The target is a BolA family transcriptional regulator from a Pseudomonadota bacterium.

Target sequence: MSNAEGAMTIEDQIKQAIESQVPDSTAEVGGDGRHFEIQVVSPVFEGKRTLEKQRIVYAALSELMAGSNAPVHAIARLDTLVPE

Starting minibinder sequence: QSAVERLLDLLENTSSEEALREAIKSLVNIPDLDDFSTVLRALAKQVAKLSEEKRERLFRFFYREMRKKGLSREEAEFYLLQFYNFVDLAKNQ

A model of the two together, with the target as the first chain:
Amino acid sequence: MSNAEGAMTIEDQIKQAIESQVPDSTAEVGGDGRHFEIQVVSPVFEGKRTLEKQRIVYAALSELMAGSNAPVHAIARLDTLVPE
Amino acid sequence: QSAVERLLDLLENTSSEEALREAIKSLVNIPDLDDFSTVLRALAKQVAKLSEEKRERLFRFFYREMRKKGLSREEAEFYLLQFYNFVDLAKNQ
């Protein structure tokens, strides 16, 4: 897949979706364009169980992950961190 | 017919809890992440149709199967959360 001008990469779309919907968050997205490694830092994660933290992120990614041909097919790693 | 194709056929034709448990046992042995995710998404569509009580039993069964396969607590929890996510997505269909 090209890094075509005027089009966001899937990684950029993931970052934007998370940062627009998860309060006070910073997202870093890597991977190979099919299997994404995501780290999200947000104070919203404080005091929450791992399940709840990851569901917050998955909710932000719902449109990108919905359907059989979704641009985000698999997440290989998801880290949900509280800011230092 | 590959194991993935067999599982997808099974999942299209049933949502009985017994059949879904058998699908889970097969799914946890799929090594390819793309194939695993494809089957997990299909499983989640059927699980989303079930009562909360039945869904919770299947989530616990999934976790136990992952751990029996040798995954650490963290690894099993990671995949369990993907399962939860796909069920949530399917419920919002």

All structures and effects reported here are computed with a structural model, and none has been confirmed by measurement.

## Mutant 1: E74D

The swap E74D shortens an acidic side chain in binder helix 5, where Glu74 makes no lasting contact with the target. Computed binding is essentially unchanged. Asp74 also finds no steady partner, so the charge is kept and nothing is evidently gained or lost. The starting sequence remains the best design so far.

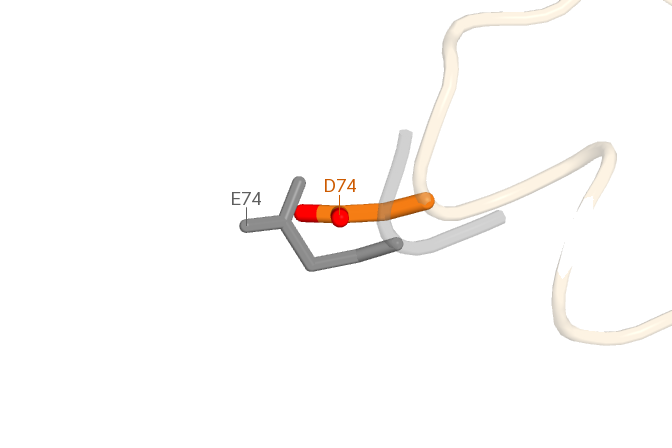
E74D, with the old side chain in gray and the new one in orange; target residues, blue in these close-ups, are too distant to appear here. Each close-up shows one of several predicted models, with close polar atoms joined by dashes; some don't hold up in repeat predictions, and the text doesn't count them.

## Mutant 2: Y84M

Tyr84, in binder helix 5, rests against the target's Leu51, and Y84M replaces its ring with a flexible, nonpolar chain. The mutant is expected to be a stronger binder and becomes the best design so far. Met84 has no steady target contact, however, and the binder's Leu33 loses touch with the target's Ala76. The contacts do not explain the gain, though the bulky ring may have been an awkward fit beside Leu51.

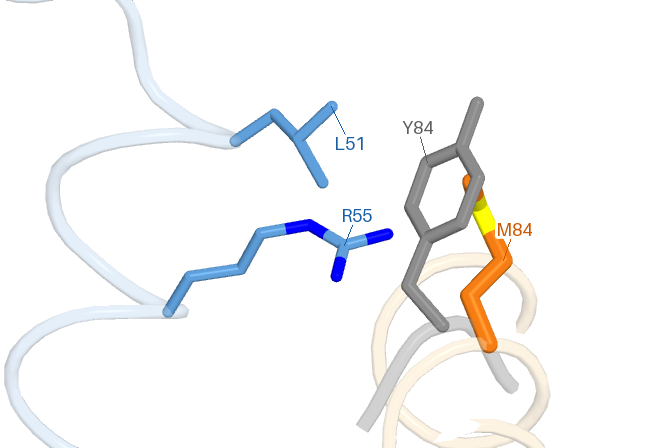
Y84M, shown with target residues Leu51 and Arg55.

## Mutant 3: R41T

Arg41 extends from binder helix 3 to hydrogen-bond with the backbone of the target's Met65, Gly67, Val72 and His73. R41T puts a short, neutral side chain in its place. The swap is expected to reduce affinity and is dropped. The model cannot place this mutant reliably on the target. Arginine's long reach and broad hydrogen-bonding tip suit a cluster of backbone carbonyls, which threonine is probably too short to engage.

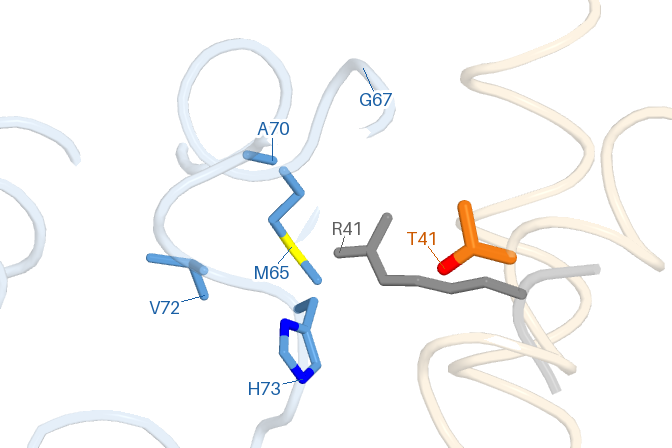
R41T, shown with target residues Met65, Gly67, Ala70, Val72 and His73.

## Mutant 4: E22R

E22R reverses the charge of Glu22, a residue in binder helix 2 with no persistent target contact. The prediction puts this mutant level with the best design so far, and the swap is not kept. Arg22 likewise stays clear of the target, which probably explains why its charge matters so little. The binder's Leu33 regains its contact with the target's Ala76, without apparent benefit.

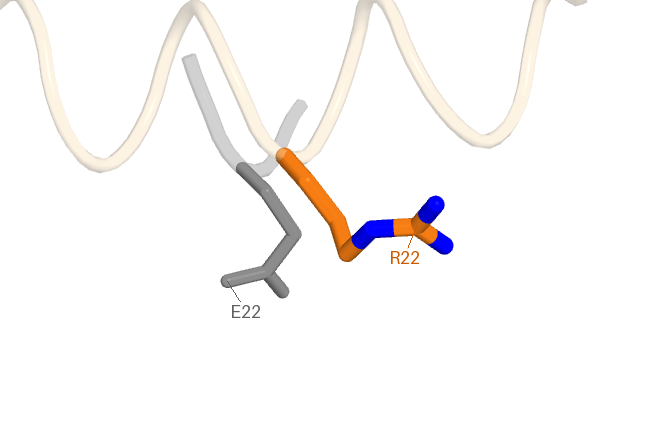
E22R, with no target residue near enough to be drawn.

## Mutant 5: R41E and L81K

R41E places an acid where the binder's Arg41 bonds to the target backbone at Met65, Gly67, Val72 and His73. L81K adds a positive charge in binder helix 5, where Leu81 lies against the target's Leu51 and Gln54. Computed binding goes down sharply, and both swaps are discarded. No dependable binding geometry emerges. Glutamate cannot ordinarily donate hydrogen bonds to carbonyls, and lysine may be costly to bury beside Leu51, but this mutant cannot separate the two effects.

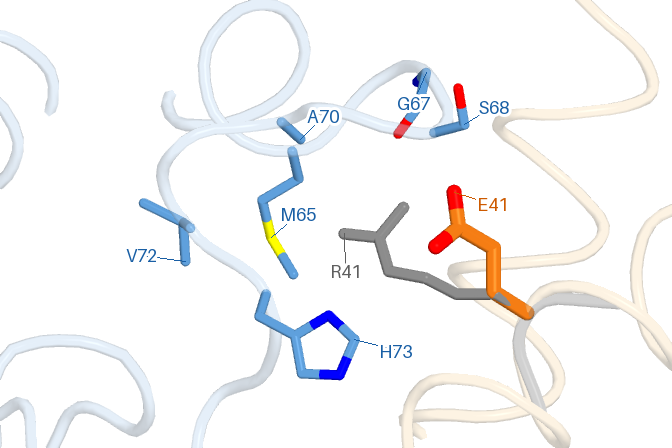
R41E, with the mutant overlaid on the earlier design's pose near target residues Met65, Gly67, Val72 and His73.

## Mutant 6: Q93E

The binder's last residue, Gln93, only grazes the target's Ala66 and Gly67, and Q93E turns its amide into an acid. Predicted affinity stays about the same, so the best design so far keeps Gln93. Glu93 forms a hydrogen bond to the backbone of Gly67, and the binder's Phe78 picks up a contact with the target's Leu78. A bond at a mobile chain end competes with water and probably contributes little.

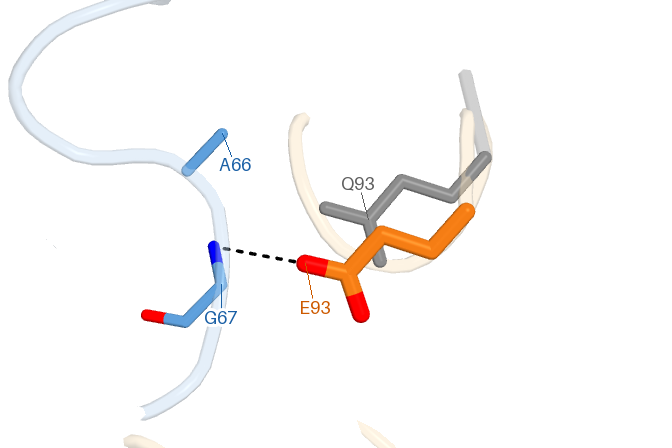
Q93E, shown with target residues Ala66 and Gly67.

## Mutant 7: Q82V

Gln82, in binder helix 5, hydrogen-bonds to the backbone of the target's Ile75. Q82V substitutes a short, branched hydrocarbon. This mutant is expected to be a much weaker binder and is set aside. Its position on the target is too uncertain for new contacts to be read. Valine cannot supply the side-chain hydrogen bond and is also less favorable in a helix, and either could contribute to the loss.

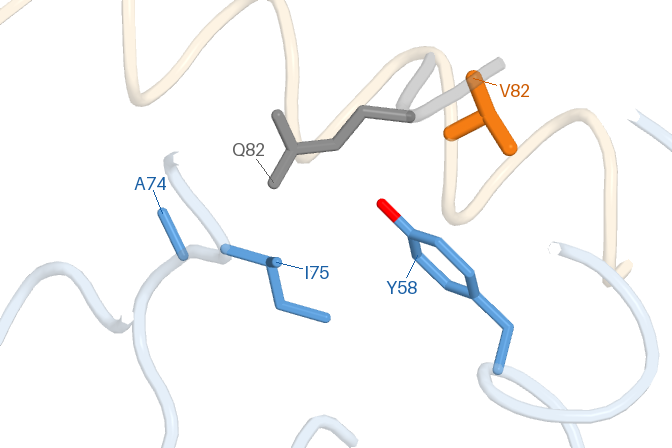
Q82V, shown with target residues Tyr58, Ala74 and Ile75.

## Mutant 8: L81A

L81A trims the binder's Leu81, which contacts the target's Leu51 and Gln54, to a methyl group. The mutant comes out ahead in the prediction and is now the best design so far, carrying Y84M and L81A.

Ala81 sits against the target's Tyr58. The binder's Ser37 and Glu77 gain hydrogen bonds to the target backbone at His73 and Leu51, respectively. The binder's Leu33 recovers its contact with the target's Ala76, while Phe78 of the binder loses its own contact there. These scattered changes suggest that a smaller side chain lets the binder settle more snugly against the target helix.

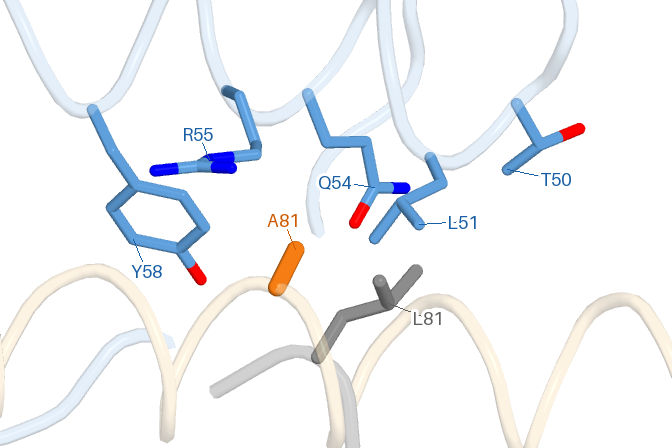
L81A, shown with target residues Thr50, Leu51, Gln54, Arg55 and Tyr58.

## Mutant 9: S37L and N85Y

Ser37, in binder helix 3, touches the target's His73 and hydrogen-bonds to its backbone, while Asn85, in helix 5, leans on the target's Tyr58. S37L and N85Y enlarge both residues. Together they are expected to reduce affinity greatly, and neither is retained.

Leu37 now meets the target's Ala74, and Tyr85 spreads across its Tyr58, Ser62 and Met65. The Ser37 hydrogen bond is gone, as are those from the binder's Arg41 to the His73 backbone and from its Glu77 to the Leu51 backbone. The binder's Leu33 also leaves Ala74. The added bulk may push the partners out of register, although neither swap can be blamed individually.

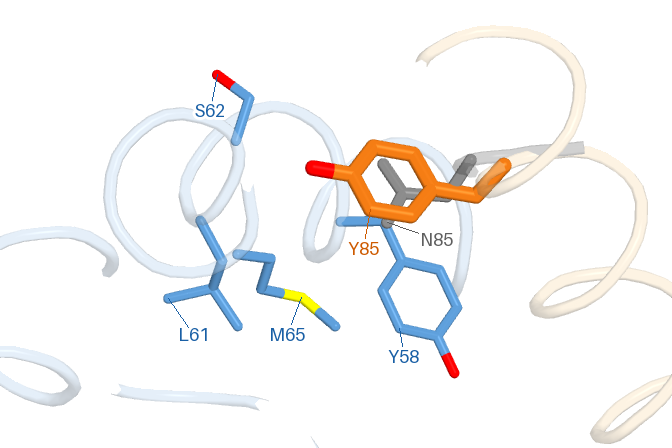
N85Y, shown with target residues Tyr58, Leu61, Ser62 and Met65.

## Mutant 10: A81K

A81K puts a long, charged side chain in place of the binder's Ala81, which nestles against the target's Tyr58. The mutant falls far behind in the prediction, and Ala81 stays. The model finds no convincing arrangement for the complex. Lysine is probably too large and too polar for this close approach, and the target's nearby Arg55 may repel it. This single swap also shows that Lys81 can lower computed binding without any change to the binder's Arg41.

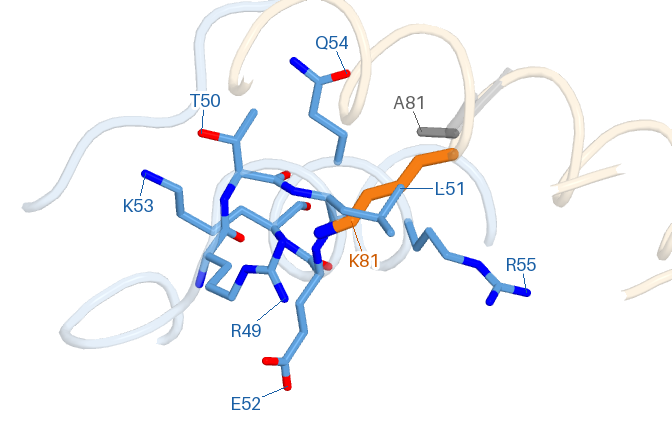
A81K, with the mutant overlaid on the earlier design's pose near target residues Leu51, Gln54 and Arg55.

## Mutant 11: E74D

E74D is now made in a binder carrying Met84 and Ala81, where Glu74 just brushes the target's Thr50. Here the swap is expected to enhance affinity, and it joins the best design so far. Asp74 hydrogen-bonds to Thr50, although the binder's Ser37 loses its bond to the target's His73 backbone. The same swap was neutral in the starting design, so the intervening changes have probably brought this position to a distance that suits the shorter acid.

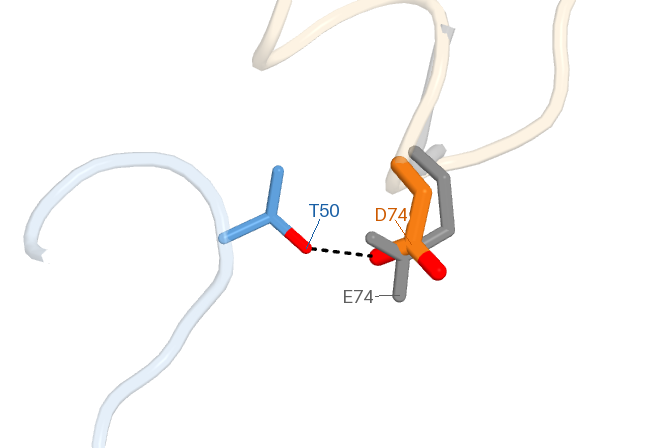
E74D, shown with target residue Thr50.

## Mutant 12: D74Y and L89Y

D74Y and L89Y introduce aromatic rings at widely separated points on binder helix 5. Asp74 hydrogen-bonds to the target's Thr50, and Leu89 covers its Ser62, Met65 and Ala66. Computed binding hardly moves, and the pair is not carried forward.

Tyr74 lies against Thr50 and hydrogen-bonds to the target's Gln54 and Leu78 backbone. Tyr89 bonds to the target's Glu63 and touches Ala66 and Gly67. The binder's Phe78 and Ala81 gain contacts with the target's Ile75 and Gln54, respectively, and its Gln82 bonds to Tyr58. In exchange, the binder's Arg41 loses its bond to the Gly67 backbone, and its Glu77 loses both a salt bridge with the target's Arg49 and the bond to the Leu51 backbone. Gains and losses appear to cancel.

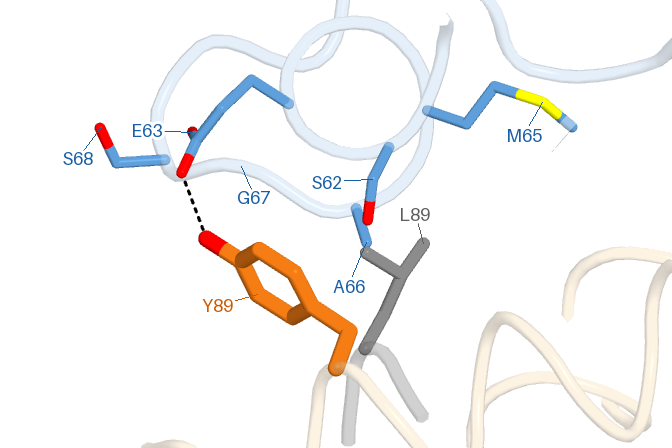
L89Y, shown with target residues Ser62, Glu63, Met65, Ala66 and Gly67.

## Mutant 13: D34E

Asp34, in binder helix 3, forms a salt bridge with the target's Arg34, touches and hydrogen-bonds to His35, and makes a backbone hydrogen bond with His73. D34E lengthens it by one carbon. The mutant is expected to bind about as well as the best design so far, which keeps Asp34. Glu34 preserves the salt bridge and still touches His35, but the hydrogen bonds to the histidines disappear. The charge pairing may therefore matter more than the exact geometry.

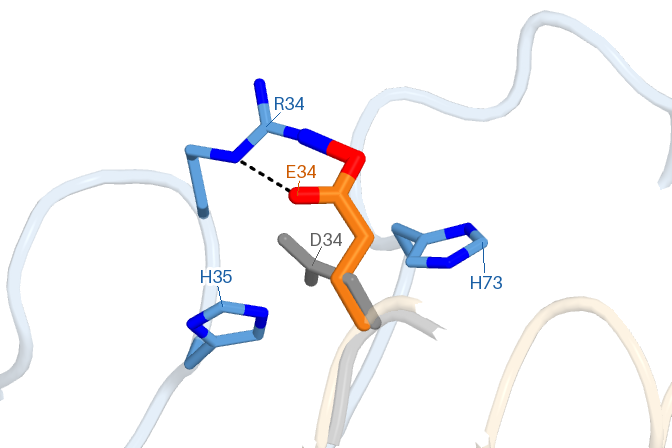
D34E, shown with target residues Arg34, His35 and His73.

## Mutant 14: N85L and L89I

In binder helix 5, N85L makes the residue facing the target's Tyr58 nonpolar, and L89I reshapes the leucine that touches the target's Ser62, Met65 and Ala66. Computed binding goes up, and both swaps enter the best design so far.

Leu85 spans Tyr58, Ser62 and Met65, while Ile89 touches only Ala66. The binder's Ser37 regains its bond to the target's His73 backbone, its Asp74 fits more closely against Thr50, and its Gln82 hydrogen-bonds to Tyr58. Leucine may cover this largely nonpolar patch without the crowding suspected in the Tyr85 mutant, but the credit belongs to the two swaps jointly.

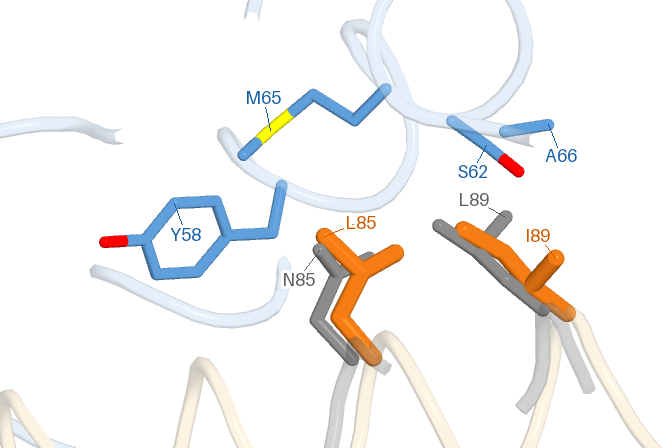
N85L and L89I, shown with target residues Tyr58, Ser62, Met65 and Ala66.

## Mutant 15: L33F

Leu33, in binder helix 3, fits against the target's His35, Ala74 and Ala76, and L33F replaces it with a larger, rigid ring. The mutant comes out behind in the prediction, so Leu33 is kept. Phe33 holds the same contacts and adds the target's Ile75. However, the binder's Asp34 no longer rests against the target's His73, and its Ser37 loses the hydrogen bond to that residue's backbone. The ring probably props helix 3 away from the His73 loop.

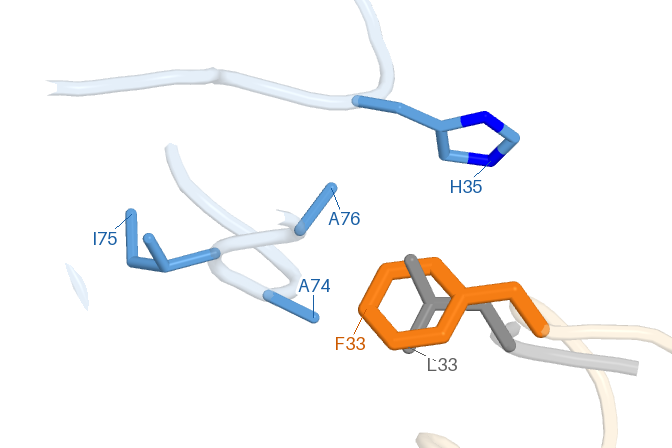
L33F, shown with target residues His35, Ala74, Ile75 and Ala76.

## Mutant 16: F78R

Phe78, in binder helix 5, contacts the target's Gln54 and the strand residues Arg77 and Leu78. F78R exchanges its ring for a positively charged side chain. The swap is expected to enhance affinity and is kept. Arg78 still lies along Gln54 and forms a salt bridge with the target's Asp79, while the binder's Ala81 gains a contact with Gln54. The salt bridge probably outweighs any repulsion from the target's nearby Arg77.

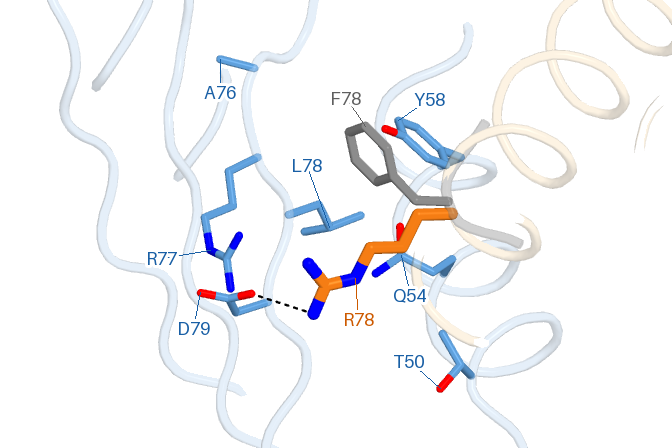
F78R, shown with target residues Gln54, Arg77, Leu78 and Asp79, among others.

## The final design

Mutant 16 is the best design overall, combining E74D, F78R, L81A, Y84M, N85L and L89I, all in helix 5. It is expected to be a much stronger binder than the starting design, and its interface is modelled with confidence.

Final sequence: QSAVERLLDLLENTSSEEALREAIKSLVNIPDLDDFSTVLRALAKQVAKLSEEKRERLFRFFYREMRKKGLSRDEAERYLAQFMLFVDIAKNQ

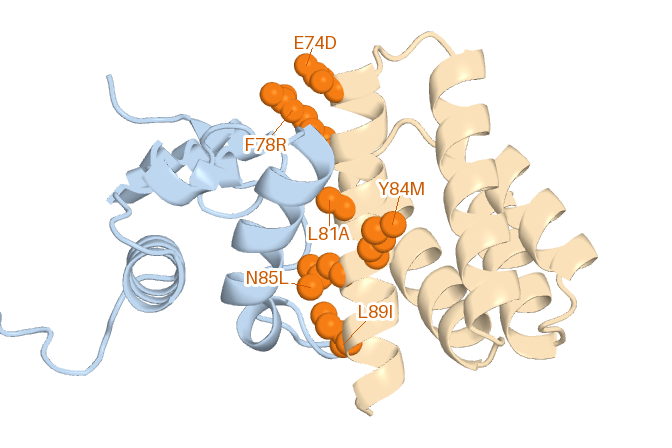
The final complex, with the target in pale blue, the binder in pale orange and the side chains that differ from the start as orange spheres.

## What the predictions favor

On binder helix 3, the predictions favor keeping Arg41 as a long hydrogen-bond donor to the target backbone at Met65, Gly67, Val72 and His73. Position 34 suits either acid opposite the target's Arg34. The binder's Ser37 and Thr38 provide small polar partners for the target's His73, and position 33 prefers leucine to phenylalanine against the target's His35, Ala74 and Ala76.

On helix 5, they favor a small residue at 81 against the target's Gln54 and Tyr58, and glutamine at 82, which finally hydrogen-bonds to Tyr58. Nonpolar side chains cover the target helix, with the binder's Leu80 and Met84 at Leu51, and its Leu85, Phe86 and Ile89 around Met65. Charged binder residues border this patch: Asp74 bonds to the target's Thr50, Glu77 to the Leu51 backbone, Arg78 to Asp79, and Asp88 to Arg55.

The predictions argue against shortening Arg41, placing lysine at 81 or valine at 82, and enlarging positions 37 and 85 together to leucine and tyrosine. More contact does not by itself raise computed binding, particularly when the added bulk costs hydrogen bonds around the target's His73.